The target was Spore-associated protein A: MSRLRTAVRAAASVSVLTAAVLTAPQAVAAEQPAPVAAAANVCGTGYTLRKAIPLPLGTDPGERLATLFAYENGGKGCVILDNNVGRSRYMFVQVCKVGGTSCDKNSGNFSEYAGPVYVSGFACAPVTAKMGTSSSSLYIDYKSDYVFPCG

The starting binder was a nanobody, numbered sequentially along its chain: QVQLVESGGALVQPGGSLRLSCAASGFTISNYTMRWYRQAPGKEREWVAGINARGSYTSYEDSVEGRFTISRDDARNTVYLQMNSLKPEDTAVYYCTKRGFDEELQFPTTYWGQGTQVTVSS

Modelled complex:
């Protein structure tokens, strides 16, 4: 059981994954201490990893400040931005359906990760990831339509 | 199985120094961010220090910056926390953590050690 709270969306499922899950959040209310392991990945059952992108781009992966993780489940997508700095930082992650018409986002000051965020159809879905000392002082401002397969 | 075992905690007088060690087994630390946390009685765990996989970037909680130093020795698979100028407020159980991609969970996760007690009192 992690005593660190990771800011996750309030809309997270009411189902309680006890002691095992996650963690992270759910945030979840819990019992015996821990750890643990041992929840399914935060995106949920059926999601498998498609990409892990060290950020900022062009940086030696061992020097990265964040990692963008993208997961797929059939045609659905899930994205998480992981904190590789260690201390709490402003982080923002967003995924939208193609055209930017339906978006899911999570932002705040996080020490572990931002997200998960979901898209119901990932083809050409734009993904945005930001990190910095504040929302107005960013050292990562990443956007791409190609994190997931485009067609 | 991933294990992290902290050692070096002790009773020490204010102004003293301690060096904590975190020996890792079941994985190699070379690809992972490693961190120290602490938990004082009646308080939540708080982040203390972190070091990136390369060892080129370290960060510290404000109240320990300048007094504590995190380091890694990848050849010995061990992380250290050098604690100088200790204060009664530093009294806590200190935990080492690994943060990185877990193949079983398919997700970056934090693994915790069992902790080592540091007590600073006169």

All structures and binding effects here are model predictions, so experiments might show something different.

## Variant 1: positions 54, 59 and 110

Incorporating R54->H + S59->R + T110->I was predicted to reduce affinity sharply. In the starting binder, R54 in CDR2 formed a salt bridge with target D60, S59 hydrogen-bonded to the backbone of target V85, and T110 grazed target E112. The variant could not be placed reliably, so no single substitution could be blamed.

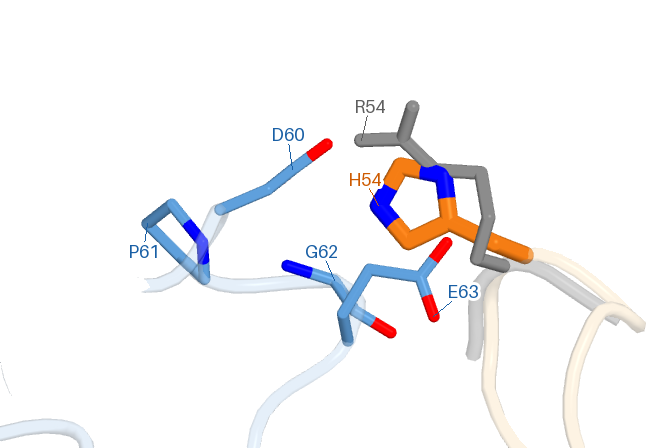
R54->H laid onto the earlier pose near target D60, G62 and E63, with the old side chain gray, the new one orange and target residues blue. Only one of the repeated predictions is pictured each time, with dashes for its possible hydrogen bonds; the discussion ignores those that don't recur across predictions.

## Variant 2: position 35

Given R35->L, the binder was predicted to bind better, and this variant became the incumbent, the best design so far. In CDR1, leucine still rested against target G86 but gave up arginine's hydrogen bond to the backbone of target N83. The pose shifted, and binder W47 and S59 also lost hydrogen bonds, so the contacts did not explain the gain.

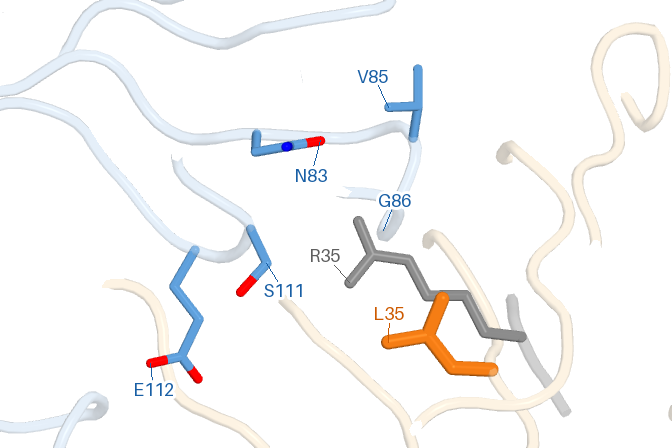
R35->L beside target N83, G86 and E112.

## Variant 3: position 54

According to the structural model, R54->Y greatly decreased binding. Tyrosine kept the backbone hydrogen bond with target G62 and the packing against G62 and E63, but lost the salt bridge to target D60. Binder S59 regained its hydrogen bond without rescuing the result, suggesting that the charge pair mattered.

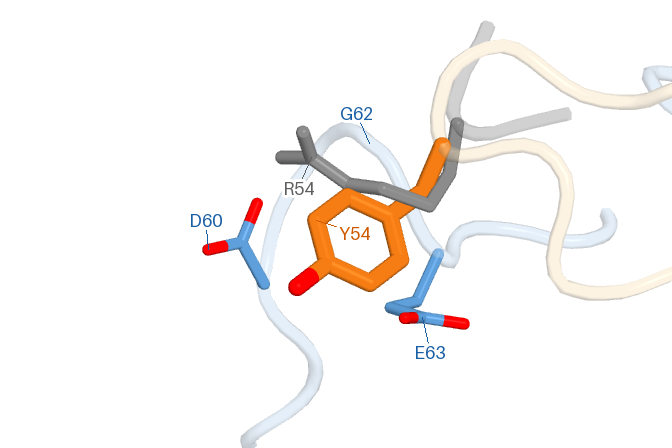
R54->Y with target D60, G62 and E63.

## Variant 4: position 110

The binder with T110->I was expected to bind less avidly than the incumbent. This CDR3 threonine had lightly touched target E112, whereas isoleucine found no steady partner. In the shifted pose, binder R99 lost its salt bridge to E112, and binder F107 came away from target V42 and I80. A small polar side chain may have helped seat the loop.

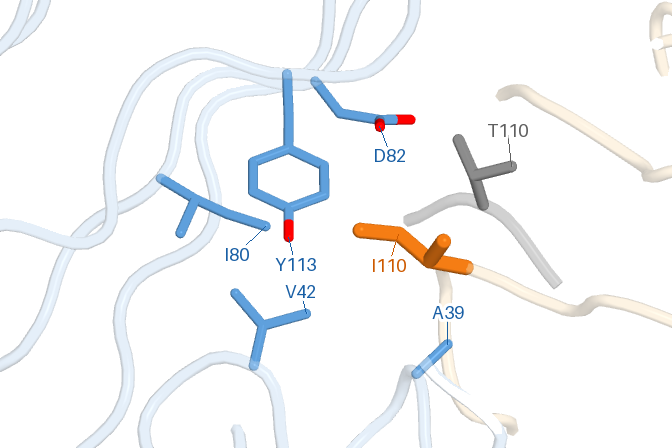
T110->I, with the old binder laid onto the new pose, near target V42, I80 and D82.

## Variant 5: positions 35, 59 and 106

Introducing L35->Y + S59->E + Q106->W cut predicted affinity steeply. Binder L35 had lain against target G86, S59 had brushed target V85 and R87, and the backbone of Q106 had hydrogen-bonded to target Y71. The larger rings may have crowded the interface, but there was no dependable pose to check this against.

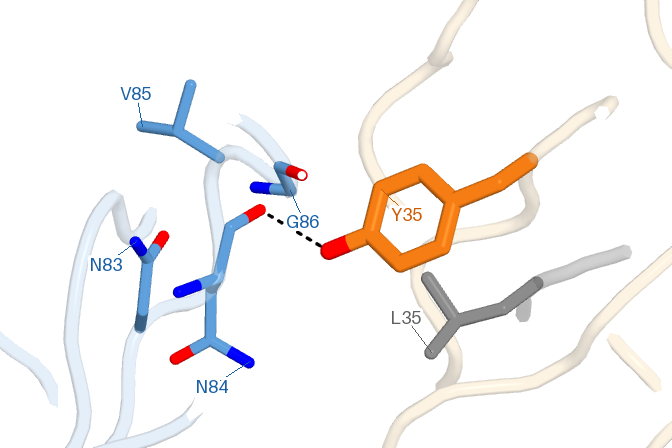
L35->Y beside target N83 through G86.

## Variant 6: position 99

With R99->L, the binder was predicted to bind far worse. This CDR3 arginine had formed salt bridges with target D82 and E112, and its replacement yielded no convincing pose. Leucine's side chain cannot donate hydrogen bonds, so it probably left those carboxylates short of a polar partner.

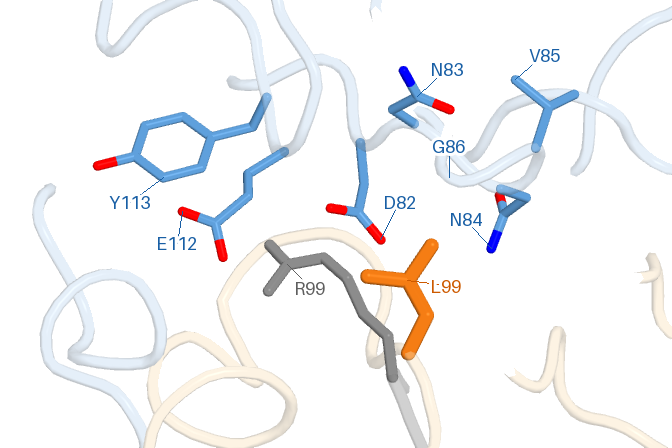
R99->L laid onto the earlier pose near target D82 and E112.

## Variant 7: position 99

In the model, R99->H increased binding, and it joined L35 in the incumbent. Histidine replaced the salt bridges with a hydrogen bond to target D82 and packing against D82 and E112. Binder T110 gained a hydrogen bond to E112, while binder Y57 left target L65 and binder D62 lost its salt bridge to target R87. A compact hydrogen-bonding ring apparently suited this acidic patch better than a long, charged chain.

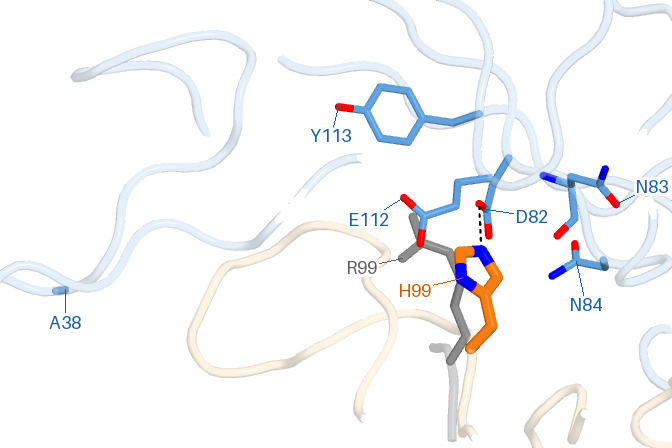
R99->H among target D82, N84 and E112.

## Variant 8: positions 57, 107 and 108

The binder carrying Y57->A + F107->M + P108->S was expected to bind far less avidly than the incumbent. Y57 had contacted target V85 and R89, F107 had nestled against target N41, V42, I80 and Y113, and P108 had met target F69, I80 and D82. No reliable pose emerged. Removing these rings together plausibly cost both packing and loop rigidity.

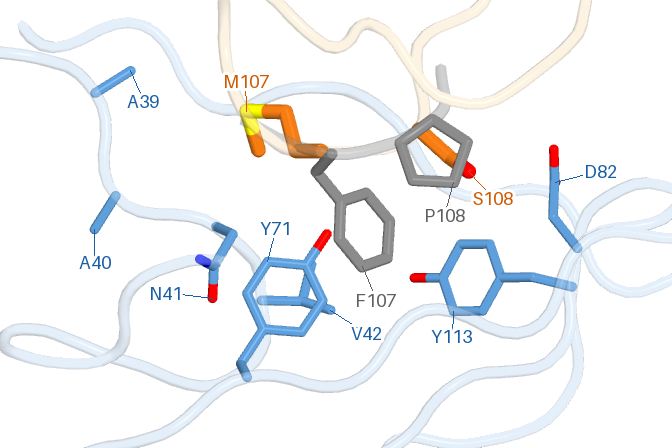
P108->S + F107->M laid onto the earlier pose near target N41, V42, D82 and Y113.

## Variant 9: positions 33, 35 and 57

Incorporating T33->L + L35->R + Y57->L was predicted to boost affinity, and all three were carried forward. Binder L33 lost threonine's hydrogen bond to the backbone of target N84 but extended its packing from N84 to G86. L57 stayed against target V85 without tyrosine's hydrogen bond to target R89.

The restored R35 still touched target G86, but now hydrogen-bonded to the backbone of target S111 and formed a salt bridge with target E112. Binder H99 traded packing on E112 for a hydrogen bond. Since removing R35 had helped earlier, its value probably depended on its neighbours, though no substitution here was isolated.

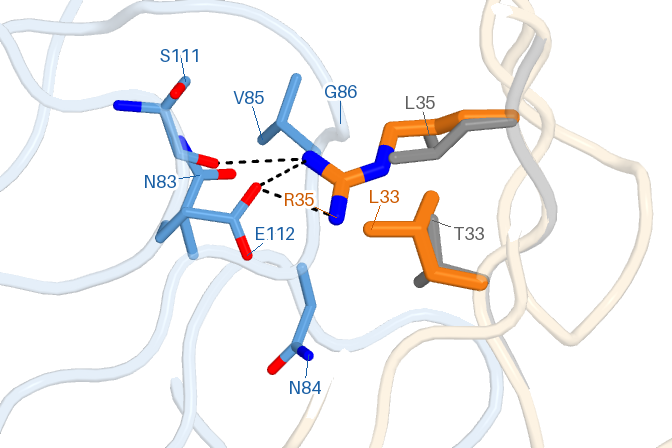
T33->L + L35->R, with the old binder laid onto the new pose, near target N84, G86, S111 and E112.

## Variant 10: position 108

Given P108->F, the binder was expected to bind much worse. Proline had fitted against target F69, I80 and D82, while the variant had no trustworthy placement. Phenylalanine may have been too large, or CDR3 may have needed proline's constrained backbone.

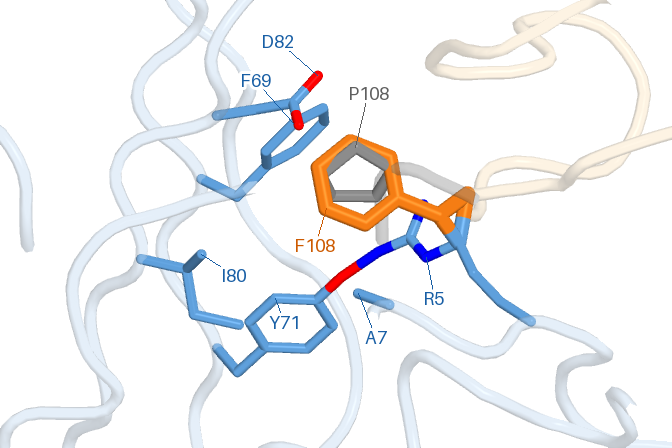
P108->F with target F69, Y71, I80 and D82.

## Variant 11: positions 52, 103 and 104

According to the model, N52->Y + E103->R + E104->S strongly decreased binding. Binder N52 had skimmed target G62, E63 and N84, and neither glutamate had a steady contact. Crowding by tyrosine was one possible cause, but the uncertain pose left the question open.

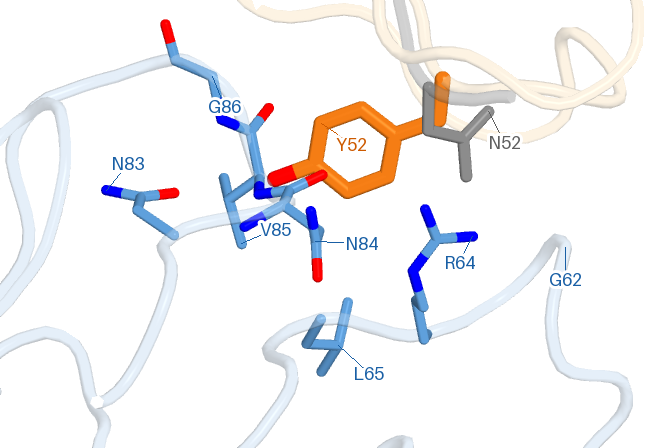
N52->Y laid onto the earlier pose near target G62, L65 and N84.

## Variant 12: positions 35, 56 and 107

The binder with R35->H + S56->R + F107->L was expected to bind much less avidly than the incumbent. R35 had bonded to target S111 and E112, S56 had hydrogen-bonded to target E63, and F107 by now made only glancing contacts. Disrupting the polar pairings may have hurt, although no credible pose showed which mattered.

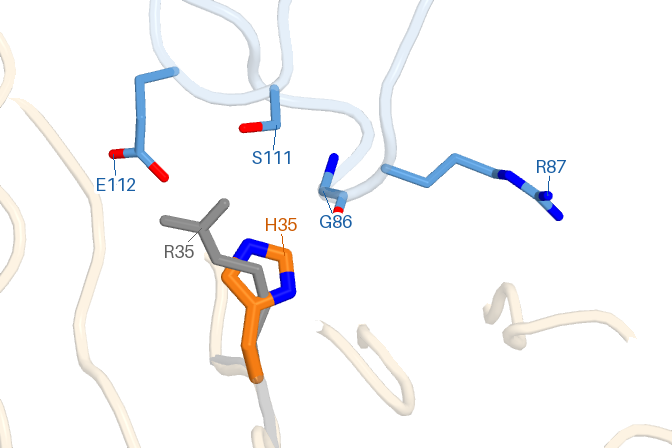
R35->H laid onto the earlier pose near target G86, S111 and E112.

## Variant 13: position 103

Introducing E103->Y left predicted affinity about the same, and the incumbent stayed. The pose shifted, but neither glutamate nor tyrosine held a steady target contact from this CDR3 position, so the ring seemed to have nothing to grip.

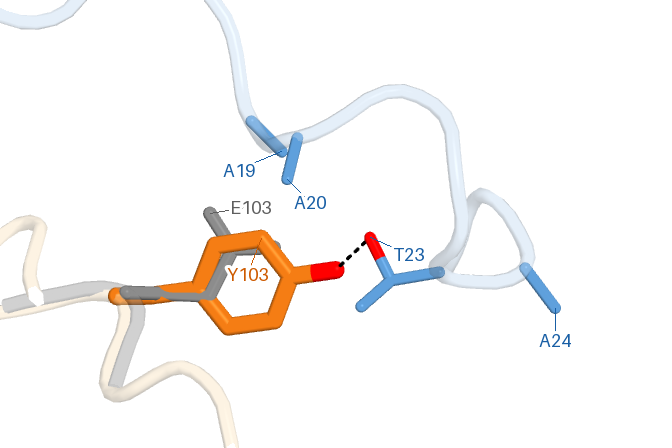
E103->Y, with the old binder laid onto the new pose, and target A19, A20, T23 and A24.

## Variant 14: positions 56, 101 and 104

With S56->R + F101->R + E104->D, the binder was predicted to bind far worse. F101 had rested on target L49 and F69, S56 had bonded to target E63, and E104 had no lasting partner. A charge on that hydrophobic patch was a plausible cause, but the pose was unresolved and S56->R, shared with variant 12, was also suspect.

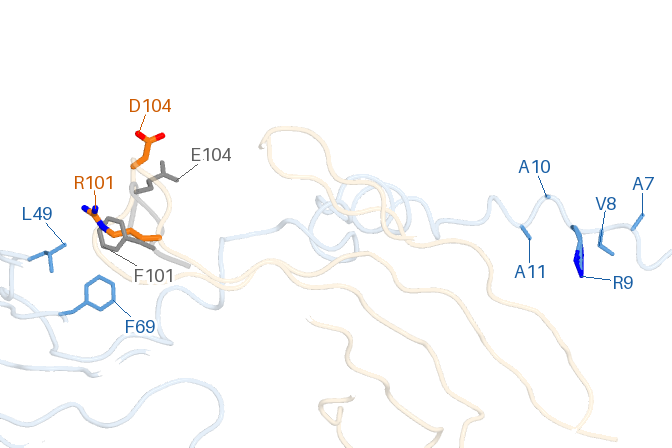
F101->R + E104->D with target R9, L49 and F69.

## Variant 15: position 103

In the model, E103->R left binding essentially unaffected and was not kept. Like glutamate, arginine made no stable target contact. Tolerance of this charge reversal suggested that variant 11 had suffered from its other substitutions.

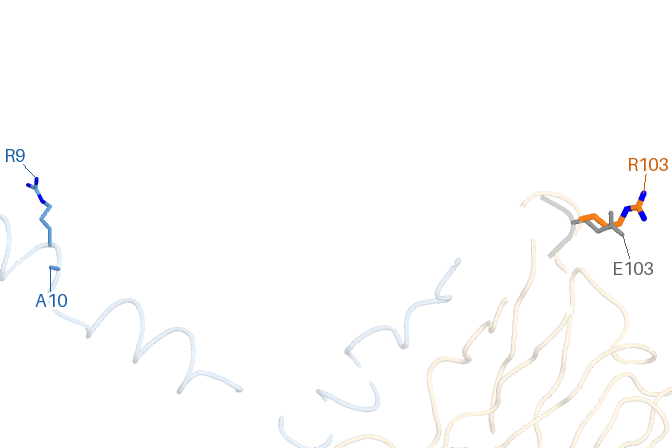
E103->R with target R9 and A10.

## Variant 16: position 109

The binder carrying T109->N was expected to bind less avidly than the incumbent. Threonine had no steady contact, and asparagine only brushed target R9 in a shifted pose. These contacts did not account for the loss.

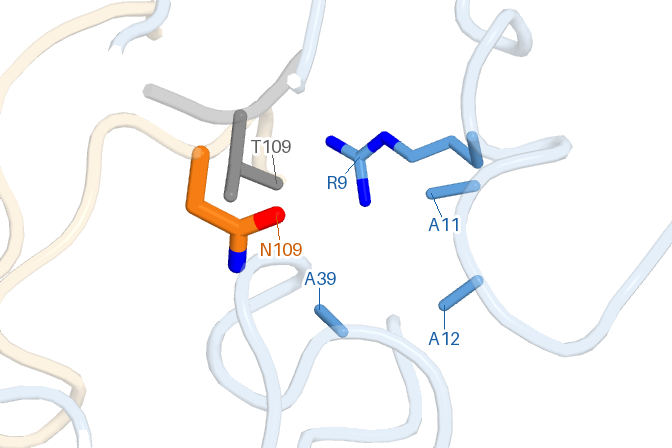
T109->N near target R9, A11, A12 and A39.

## Variant 17: position 108

Incorporating P108->W was predicted to reduce affinity severely. Proline's fit against target F69, I80 and D82 gave way to an uncertain pose. As with phenylalanine, extra hydrophobic bulk seemed a poor replacement for a small, rigid ring.

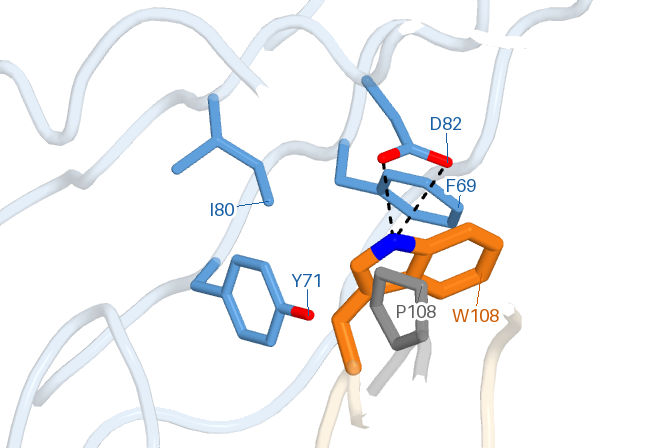
P108->W with target F69, Y71, I80 and D82.

## Variant 18: position 110

Given T110->R, the binder was expected to bind far worse. Threonine's hydrogen bond to target E112 became a salt bridge, and the pose shifted. That contact alone did not explain the drop, but E112 already had binder R35 and H99 as partners, and a long cation may have disturbed the arrangement.

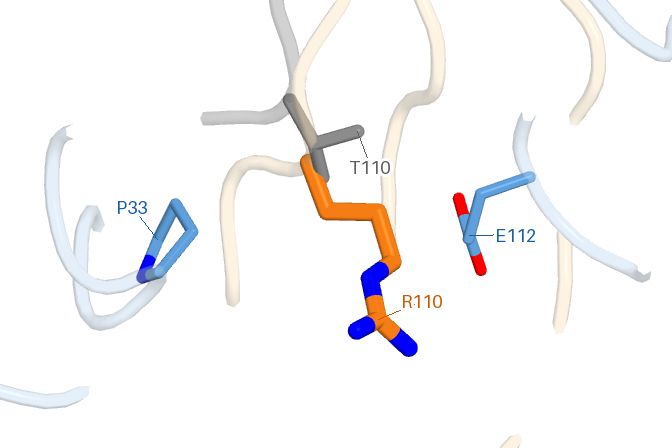
T110->R with target P33 and E112.

## What the predictions favored

The best design was variant 9, predicted to bind far better than the start and differing from it by T33->L + Y57->L + R99->H: QVQLVESGGALVQPGGSLRLSCAASGFTISNYLMRWYRQAPGKEREWVAGINARGSLTSYEDSVEGRFTISRDDARNTVYLQMNSLKPEDTAVYYCTKHGFDEELQFPTTYWGQGTQVTVSS

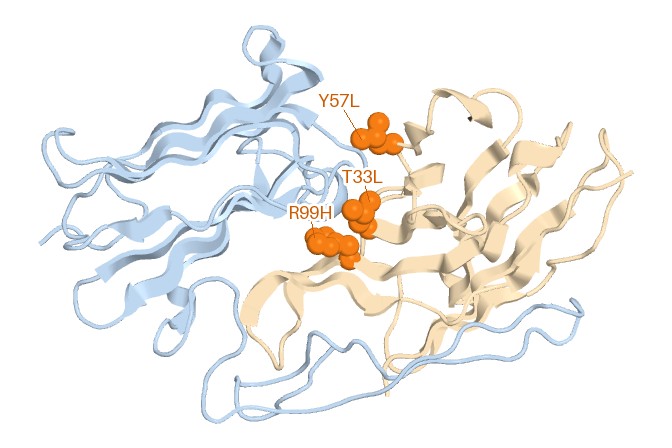
The final complex, with the target pale blue, the binder pale orange and side chains that differ from the start as orange spheres.

Around target D82 and E112, the predictions favored compact hydrogen-bonding side chains, binder H99 and T110. Binder Y37 and R35 also engaged E112, though the preference at 35 appeared to depend on context. At the other acidic patch, they favored a positive R54 facing target D60, with S56 bonding to target E63.

The favored packing came from an aromatic F101 on target L49 and F69, and a rigid P108 on target F69 and I80. Binder L33, W47 and L57 lined the target's N84 to R87 loop, while position 103 tolerated both replacements tried.

The predictions argued against tyrosine at 54, leucine at 99, large aromatics at 108, asparagine at 109, and isoleucine or arginine at 110. Near this target's carboxylates, fit appeared to matter as much as opposite charge.